Editing a nanobody against 6-carboxy-5,6,7,8-tetrahydropterin synthase

The target, bacterial 6-carboxy-5,6,7,8-tetrahydropterin synthase, has the sequence MYSLRVEAEFAAAHSLTHFHGKCERLHGHNYRVRAWARGSSLGEGGMLLDFGILKSALREVVGIFDHSYLNDESAFAGDPSAERIARLVFERLEAKLSEAGADSSLLNAVEVYETPTSMARWERDGSALR

The starting binder, a nanobody, has the sequence QVQLVESGGGLVQAGGSLRLSCAASGRTSSIFVSGWFRQAPGKEREFVAVVFVGNGKTDYAHSVKGRFTISRDNAKNTVYLQMNSLKPEDTAVYYCAVLLLLSRWEFEPYWGQGTQVTVSS

The predicted pose of the binder on its target:
């Protein structure tokens, strides 16, 4: 299996709604987002997927969140945790790749870092791949 | 390292308008986002509006969209909240807030002491 990774960043603010009795309500992060493609077959130019296409799509998807108050994004259906960001980015990136004419089934996972050591991942169900 | 001074609160009749101001001093060059939150008696503090320094992008709570406008004077490090078509449910203490970007991975919030807005029916 071949794997590719591209990366983009965005900066955003959010609020914690109740956290361990603390009064801190406003937070911010420089988020790092990684998108992984995976597959066994290479196409034109010996590429699984064009890095430029994947990176451009990722930048477009995360650019919507850049300099935004994430709690106001209704698509999260709750607090904008790194887990929910990872899933939403995956879903939108899958759609964006299809619009660009790429094989969106190659999108394997999205990872969201709030810090260098704290990451949440949404990944394609491996049981769907045969 | 940032001090926030709110002004412009007061008593107003329903349907009226107020303009809140929040002047920031100190390490103002590190401000990433400025905004307003409010707390009504017996309720939790809630988001009202923010404006981002870098690109001027704004976000509003659904309950105030179309009635309130946030803006920022970057030269004066002052953020404003123009509140129009005020309703009794807008009655609250309004807090100015900023989020400073201290380093790539470190953000720090600062809060004002609040200004009372009272909307009479």
């Amino acid at each position: 299996m071949y794997s590719l990774r591209v990366e983009a960043e965005f900066a955003a603010a959010h609020s914690l709604t109740h956290f361990h009795g603390k009064c801190e309500r406003l937070h911010g992060h420089n988020y790092r987002v990684r998108a992984w493609a995976r597959g066994s077959s290479l196409g034109e130019g010996g590429m699984l997927l064009d890095f430029g296409i994947l990176k451009s799509a990722l930048r477009e998807v995360v650019g919507i969140f850049d300099h935004s108050y994430l709690n106001d994004e209704s698509a999260f259906a709750g607090d904008p945790s790194a887990e929910r960001i990872a899933r939403l980015v995956f879903e939108r990136l899958e759609a964006k790749l299809s619009e660009a004419g790429a094989d969106s089934s190659l999108l394997n996972a999205v990872e969201v870092y709030e810090t260098p050591t704290s990451m949440a991942r949404w990944e394609r169900d491996g049981s769907a791949l045969r | 390292q940032v001090q926030l001074v709110e002004s412009g609160g007061g008593l107003v009749q329903a349907g009226g308008s107020l303009r809140l101001s929040c002047a920031a001093s100190g390490r103002t060059s590190s401000i990433f986002v400025s905004g307003w939150f409010r707390q009504a008696p017996g309720k939790e503090r809630e988001f009202v509006a923010v404006v981002f320094v870098g690109n001027g992008k704004t976000d509003y709570a659904h309950s105030v969209k179309g009635r309130f406008t946030i803006s920022r004077d970057n030269a004066k490090n002052t953020v404003y909240l123009q509140m129009n078509s005020l309703k009794p449910e807008d009655t609250a203490v309004y807090y100015c807030a900023v989020l400073l970007l201290l380093s790539r991975w470190e953000f720090e919030p600062y809060w004002g002491q609040g200004t009372q807005v009272t909307v009479s029916s």

Residues are numbered sequentially along each chain, without an antibody numbering scheme. All structures and binding outcomes here come from computation, not measurement.

The site spans several strands and loops of the target. The binder's CDR1 rests on target Ala11, Ala12 and His67, while CDR2 and framework Phe47 meet the loop from His67 to Tyr69. CDR3 covers target Leu26 to Asn30 and reaches Glu9 and Glu114 to Pro116. Each variant is compared with its parent, the best design so far.

Pro109Asp changes a CDR3 proline that only grazes target Leu26. For binding to the target, the edit is predicted to be beneficial, and it is carried forward. The aspartate packs against target Arg25 and Leu26, forms a salt bridge with Arg25 and hydrogen-bonds to the Leu26 backbone. These polar interactions, unavailable to a proline side chain, probably explain the gain.

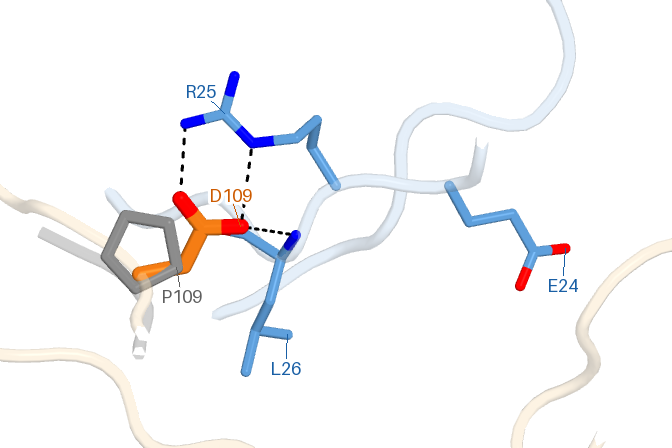
Pro109Asp is shown beside target Glu24, Arg25 and Leu26, with the old side chain gray, the new one orange and target residues blue. These views use one predicted model apiece and draw its polar contacts as dashes; a bond that most other predictions lack is treated as absent in the text.

Val33Tyr, Phe52Glu and Arg104Tyr are made together. Binder Val33 lightly touches target Ala13 and Leu26, Phe52 packs on target Ala13, His67 and Ser68, and Arg104 pairs with target Glu9 and bonds through its backbone to Asn30. The edits are predicted to make binding far worse, and the parent stays. The complex cannot be modelled reliably, so the new contacts are unknown. Losing both an aromatic packing surface and a salt bridge is a plausible cause.

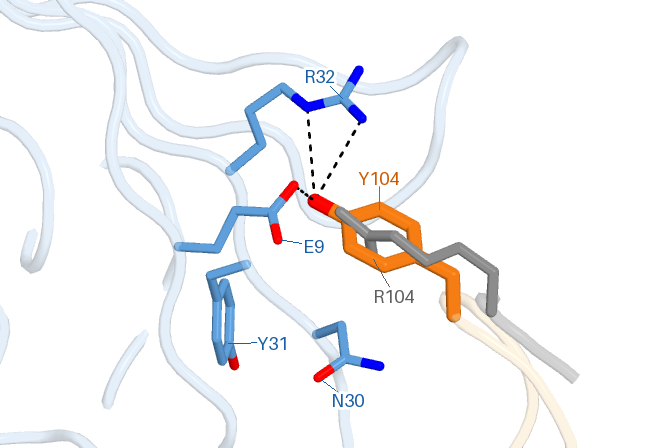
Arg104Tyr is shown with target Glu9, Asn30, Tyr31 and Arg32.

Val50Ile, Asp59Glu and Phe107Gln alter two binder residues lying against target Tyr69 and a phenylalanine covering target Gly28, His29 and Asn30. This variant is predicted to underperform the parent and is dropped. Ile50 and Glu59 keep the old contacts, but Gln107 reaches only target Gly28, and binder Lys57 loses its hydrogen bond to the target's Ile64 backbone. A flexible, polar glutamine probably covers this strand less well than a flat ring.

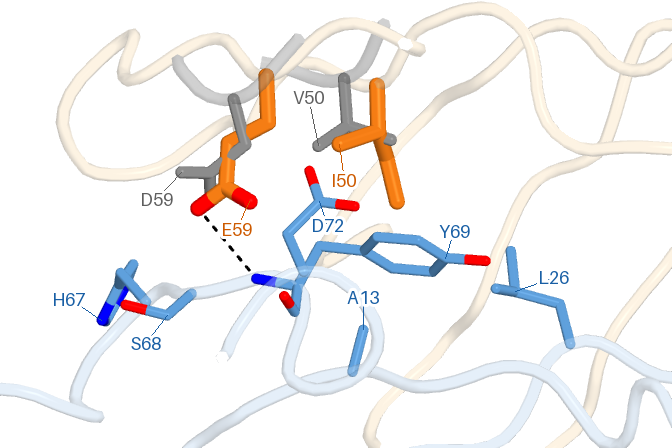
Asp59Glu and Val50Ile are shown with target His67, Ser68, Tyr69 and Asp72.

The next variant combines Gly54Tyr, Asp59Glu and Ser103Arg. Binder Gly54 brushes target His67, Ser103 has no lasting contact, and Asp59 bonds to the target's Tyr69 backbone while sitting near the like-charged Asp72. The combination is predicted to be detrimental and is set aside. Tyr54 and Arg103 add no contacts, while Glu59 gains packing on target Ser68 but remains near Asp72. Binder Lys57 again loses its bond to target Ile64, perhaps because of the glutamate that both variants share.

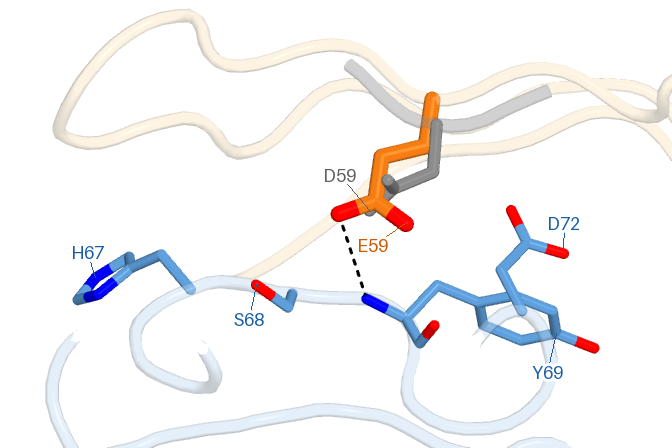
Asp59Glu is shown with target His67, Ser68, Tyr69 and Asp72.

Asp109Val replaces the binder aspartate that engages target Arg25 and the Leu26 backbone. The edit is predicted to weaken binding, so the aspartate stays. Valine still packs on target Leu26 but loses the hydrogen bond and all contact with Arg25. As a single edit, it suggests that hydrophobic packing cannot substitute for the carboxylate.

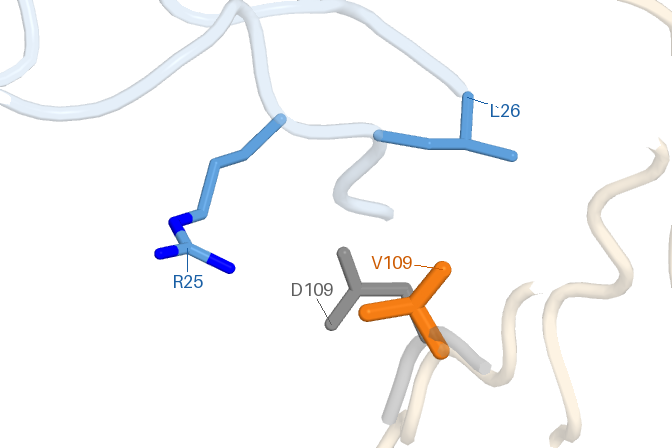
Asp109Val is shown with target Arg25 and Leu26.

Val50Tyr, Leu101Asp and Phe107Tyr change binder residues that respectively pack on target Tyr69, skim Asn30 and cover Gly28 to Asn30. The variant is predicted to fall far below the parent and is discarded. Tyr107 keeps its packing and adds a hydrogen bond to target Asn30, while Asp101 makes no stable contact. Tyr50 still meets target Tyr69, but binder Lys57 and Asp59 lose their bonds to Ser68 and Tyr69, and binder Phe37 leaves target Leu26. The bulkier residue at 50 may unsettle its neighbours.

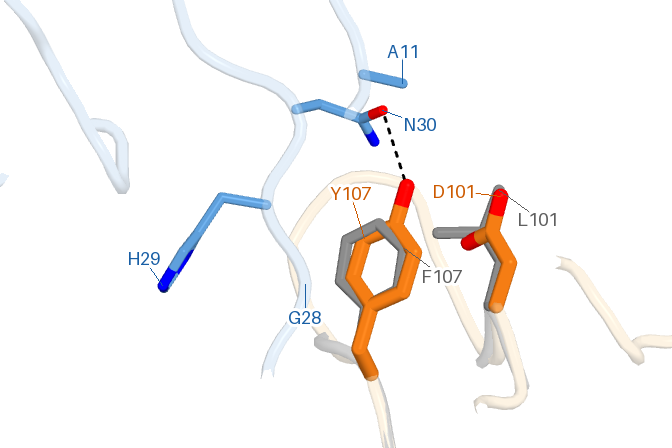
Phe107Tyr and Leu101Asp are shown with target Ala11, Gly28, His29 and Asn30.

Phe32Met, Phe107Tyr and Asp109Tyr act on the binder's contacts with target Ala11, Ala12 and His67, with Gly28 to Asn30, and with Arg25 and Leu26, respectively. Together they are predicted to be strongly detrimental, and none is kept. No dependable binding arrangement emerges. Removing the aspartate probably contributes, but the effects cannot be separated.

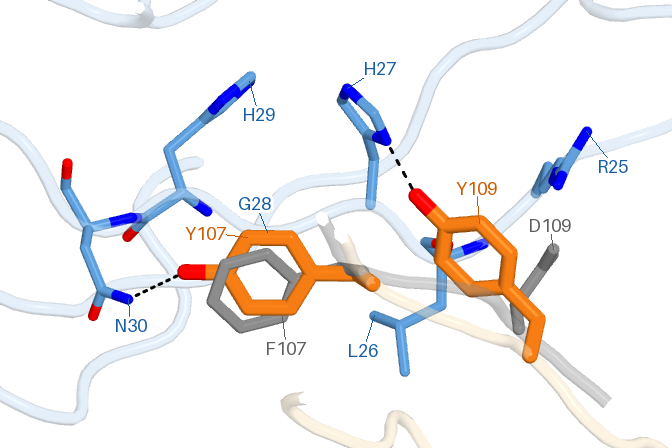
Asp109Tyr and Phe107Tyr are shown with target Arg25 through Asn30.

Asp59Ser, Leu101Arg and Arg104Lys follow. Binder Asp59 lies on target Tyr69 near Asp72, Leu101 skims target Asn30, and Arg104 pairs with target Glu9 close to Arg32. The edits are predicted to improve binding, and all three enter the parent. Ser59 gives up the bond to the target's Tyr69 backbone but hydrogen-bonds to Asp72. Lys104 keeps the salt bridge and adds packing on target Asn30, while Arg101 makes only light contacts. Relief of the repulsion between two aspartates is a likely contribution, although it is not isolated.

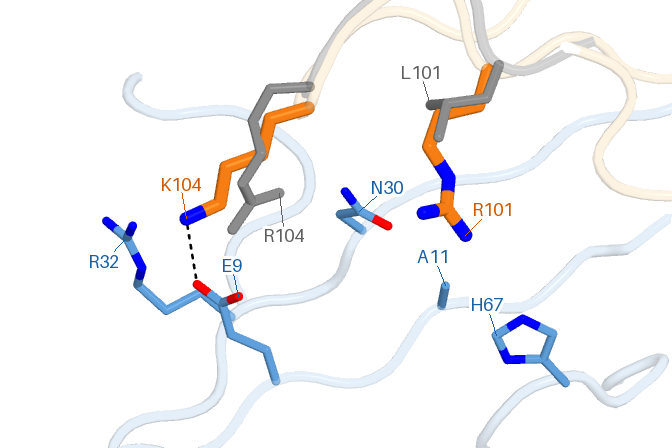
Arg104Lys and Leu101Arg are shown with target Glu9, Ala11, Asn30, Arg32 and His67.

Val53Pro, Ser59Asp and Asp109Ser change a binder valine with no regular target contact, the serine bonded to target Asp72 and the aspartate paired with target Arg25. The variant is predicted to underperform, leaving the parent in place. Pro53 stays clear of the target, Asp59 regains the backbone bond along with the like-charge pairing, and Ser109 only grazes target Leu26. Both charge changes look unfavourable, despite some new contacts elsewhere.

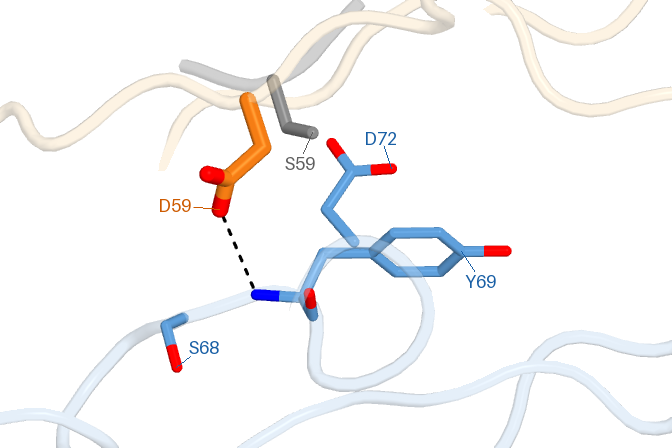
Ser59Asp is shown with target Ser68, Tyr69 and Asp72.

Gly54Glu, Lys57Arg and Lys104Glu alter binder residues that respectively brush target His67, pack on Ser68 and pair with Glu9. The set is predicted to be about neutral and is not adopted. Glu54 hydrogen-bonds to target His67, Arg57 bonds to the backbone of target Ile64 and Asp66, and Glu104 switches its salt bridge to target Arg32. The contacts do not explain why the added hydrogen bonds bring no gain.

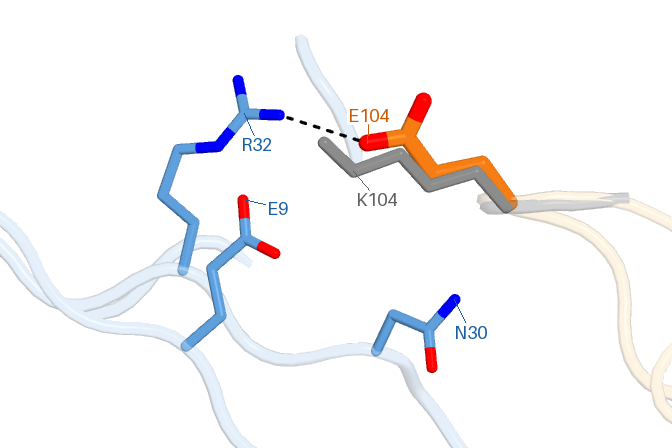
Lys104Glu is shown with target Glu9, Asn30 and Arg32.

Asn55Phe, Ser59Arg and Asp109Thr replace binder residues that respectively pack on target His67, bond to Asp72 and pair with Arg25. The edits are predicted to make binding much weaker and are rejected. Arg59 forms a salt bridge with target Asp72, but Phe55 loses hold of His67, and Thr109 keeps the Leu26 interactions without reaching Arg25. The new salt bridge apparently cannot offset these losses.

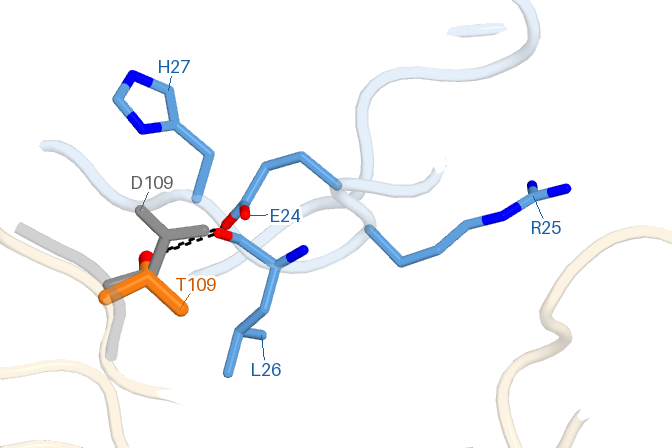
Asp109Thr is shown with target Glu24, Arg25, Leu26 and His27.

Lys104Glu is then made alone, reversing the binder charge paired with target Glu9. The variant is predicted to perform much like the parent, which keeps its lysine. The glutamate pairs with target Arg32 and now lies near the like-charged Glu9. Between these oppositely charged residues, either charge seems to gain one attraction and pay one repulsion.

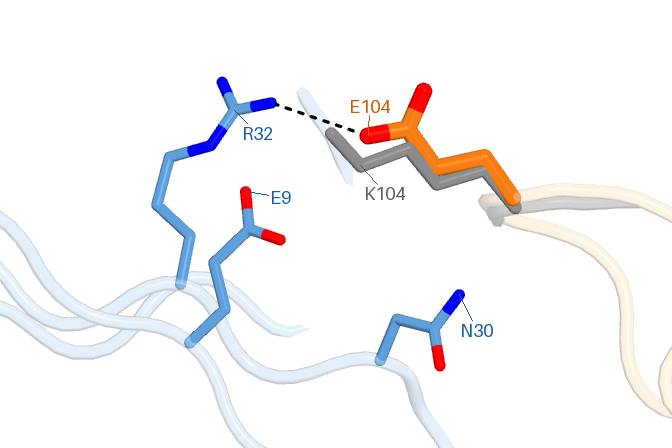
Lys104Glu on its own is shown with target Glu9, Asn30 and Arg32.

Val33Ala, Ser59Asp and Lys104Glu change the binder's light contact with target Ala13 and Leu26, its bond to Asp72 and its pairing with Glu9. The combination is predicted to be detrimental and is not retained. Ala33 loses contact, Asp59 trades the bond to target Asp72 for one to the Tyr69 backbone, and Glu104 again turns to Arg32. Since Lys104Glu alone is neutral, the cost probably lies at 33, 59 or both.

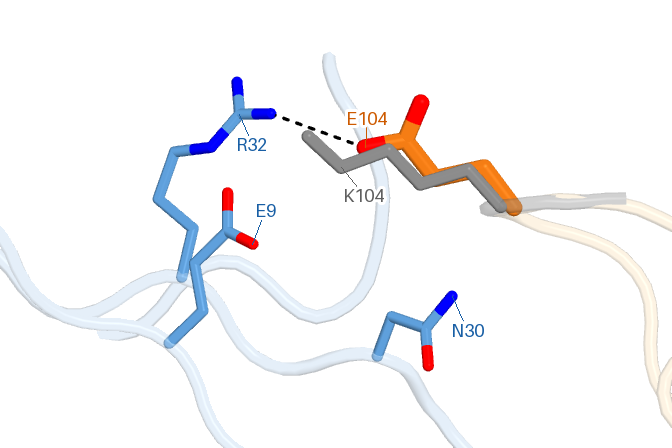
Lys104Glu in this combination is shown with target Glu9, Asn30 and Arg32.

Val53Pro, Gly54Lys and Lys57Arg all fall in CDR2, where binder Val53 has no regular contact, Gly54 brushes target His67 and Lys57 packs on target Ser68. The edits are predicted to strengthen binding, and the variant becomes the parent. Lys54 packs on target His67, and Arg57 adds bonds to the backbone of target Ile64 and Asp66. Binder Asn55 now bonds to the target's His67 backbone, and binder Arg101 to target Asn30. Pro53 makes no contact but may stiffen the loop. Both Val53Pro and Lys57Arg appeared earlier in variants that did not improve, so the credit belongs to the combination.

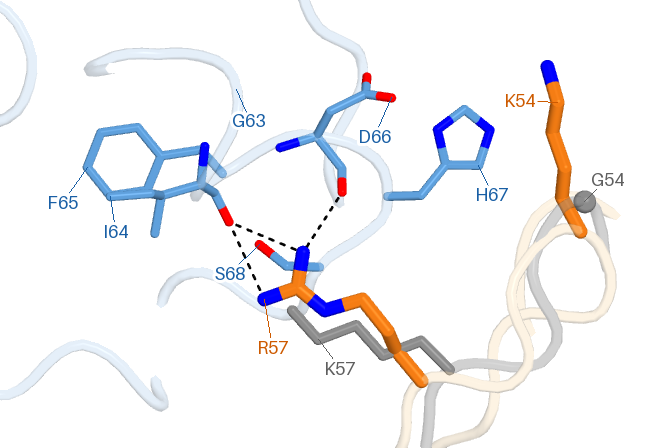
Lys57Arg and Gly54Lys are shown with target Gly63 through Ser68.

Ser59Asp, Leu99Ser and Phe107Leu replace binder residues packed against target Tyr69 and Asp72, Leu26 and His27, and Gly28 to Asn30, respectively. The variant is predicted to underperform the parent by a wide margin and is dropped. Asp59 again sits near target Asp72, Ser99 only grazes Leu26 and Gly28, and Leu107 no longer reaches Asn30. Thinner hydrophobic cover and renewed repulsion probably act together.

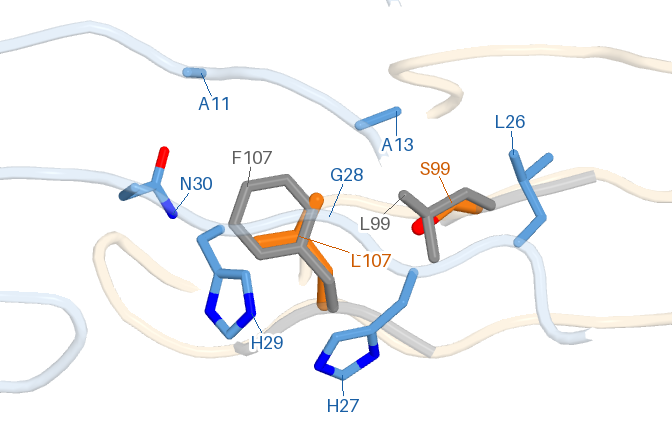
Phe107Leu and Leu99Ser are shown with target Ala11, Ala13 and Leu26 through Asn30.

The best design carries Val53Pro, Gly54Lys, Lys57Arg, Asp59Ser, Leu101Arg, Arg104Lys and Pro109Asp. Its interface is modelled with confidence, and it is predicted to bind far better than the starting nanobody. Its sequence is QVQLVESGGGLVQAGGSLRLSCAASGRTSSIFVSGWFRQAPGKEREFVAVVFPKNGRTSYAHSVKGRFTISRDNAKNTVYLQMNSLKPEDTAVYYCAVLLRLSKWEFEDYWGQGTQVTVSS

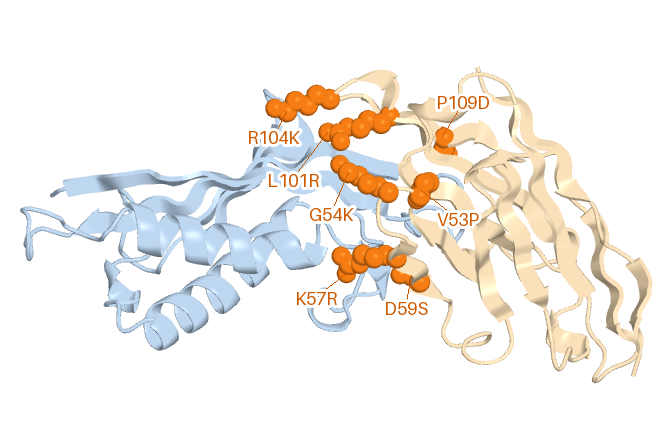
The final complex is shown with the target pale blue, the binder pale orange and the side chains that differ from the start as orange spheres.

Against this target, the predictions most clearly favour an aspartate at binder position 109, facing target Arg25 and the Leu26 backbone. With less certainty, since these edits came in groups, they favour a small neutral hydrogen-bonding residue at 59 beside target Asp72, and Pro53, Lys54 and Arg57 together opposite target Ile64 to Ser68. Binder position 104, between target Glu9 and Arg32, accepts either charge.

The predictions also favour keeping the binder's hydrophobic surface, with Phe32 and Phe52 around target Ala11 to Ala13 and His67, Val50 against Tyr69, and Leu99 and Phe107 along Leu26 to Asn30. Trp105, against target Glu114 to Pro116, is untested. The changes to avoid appear to be removing the carboxylate at 109, placing an acid at 59, crowding position 50, and making the side chains at 52, 99 or 107 smaller or more polar.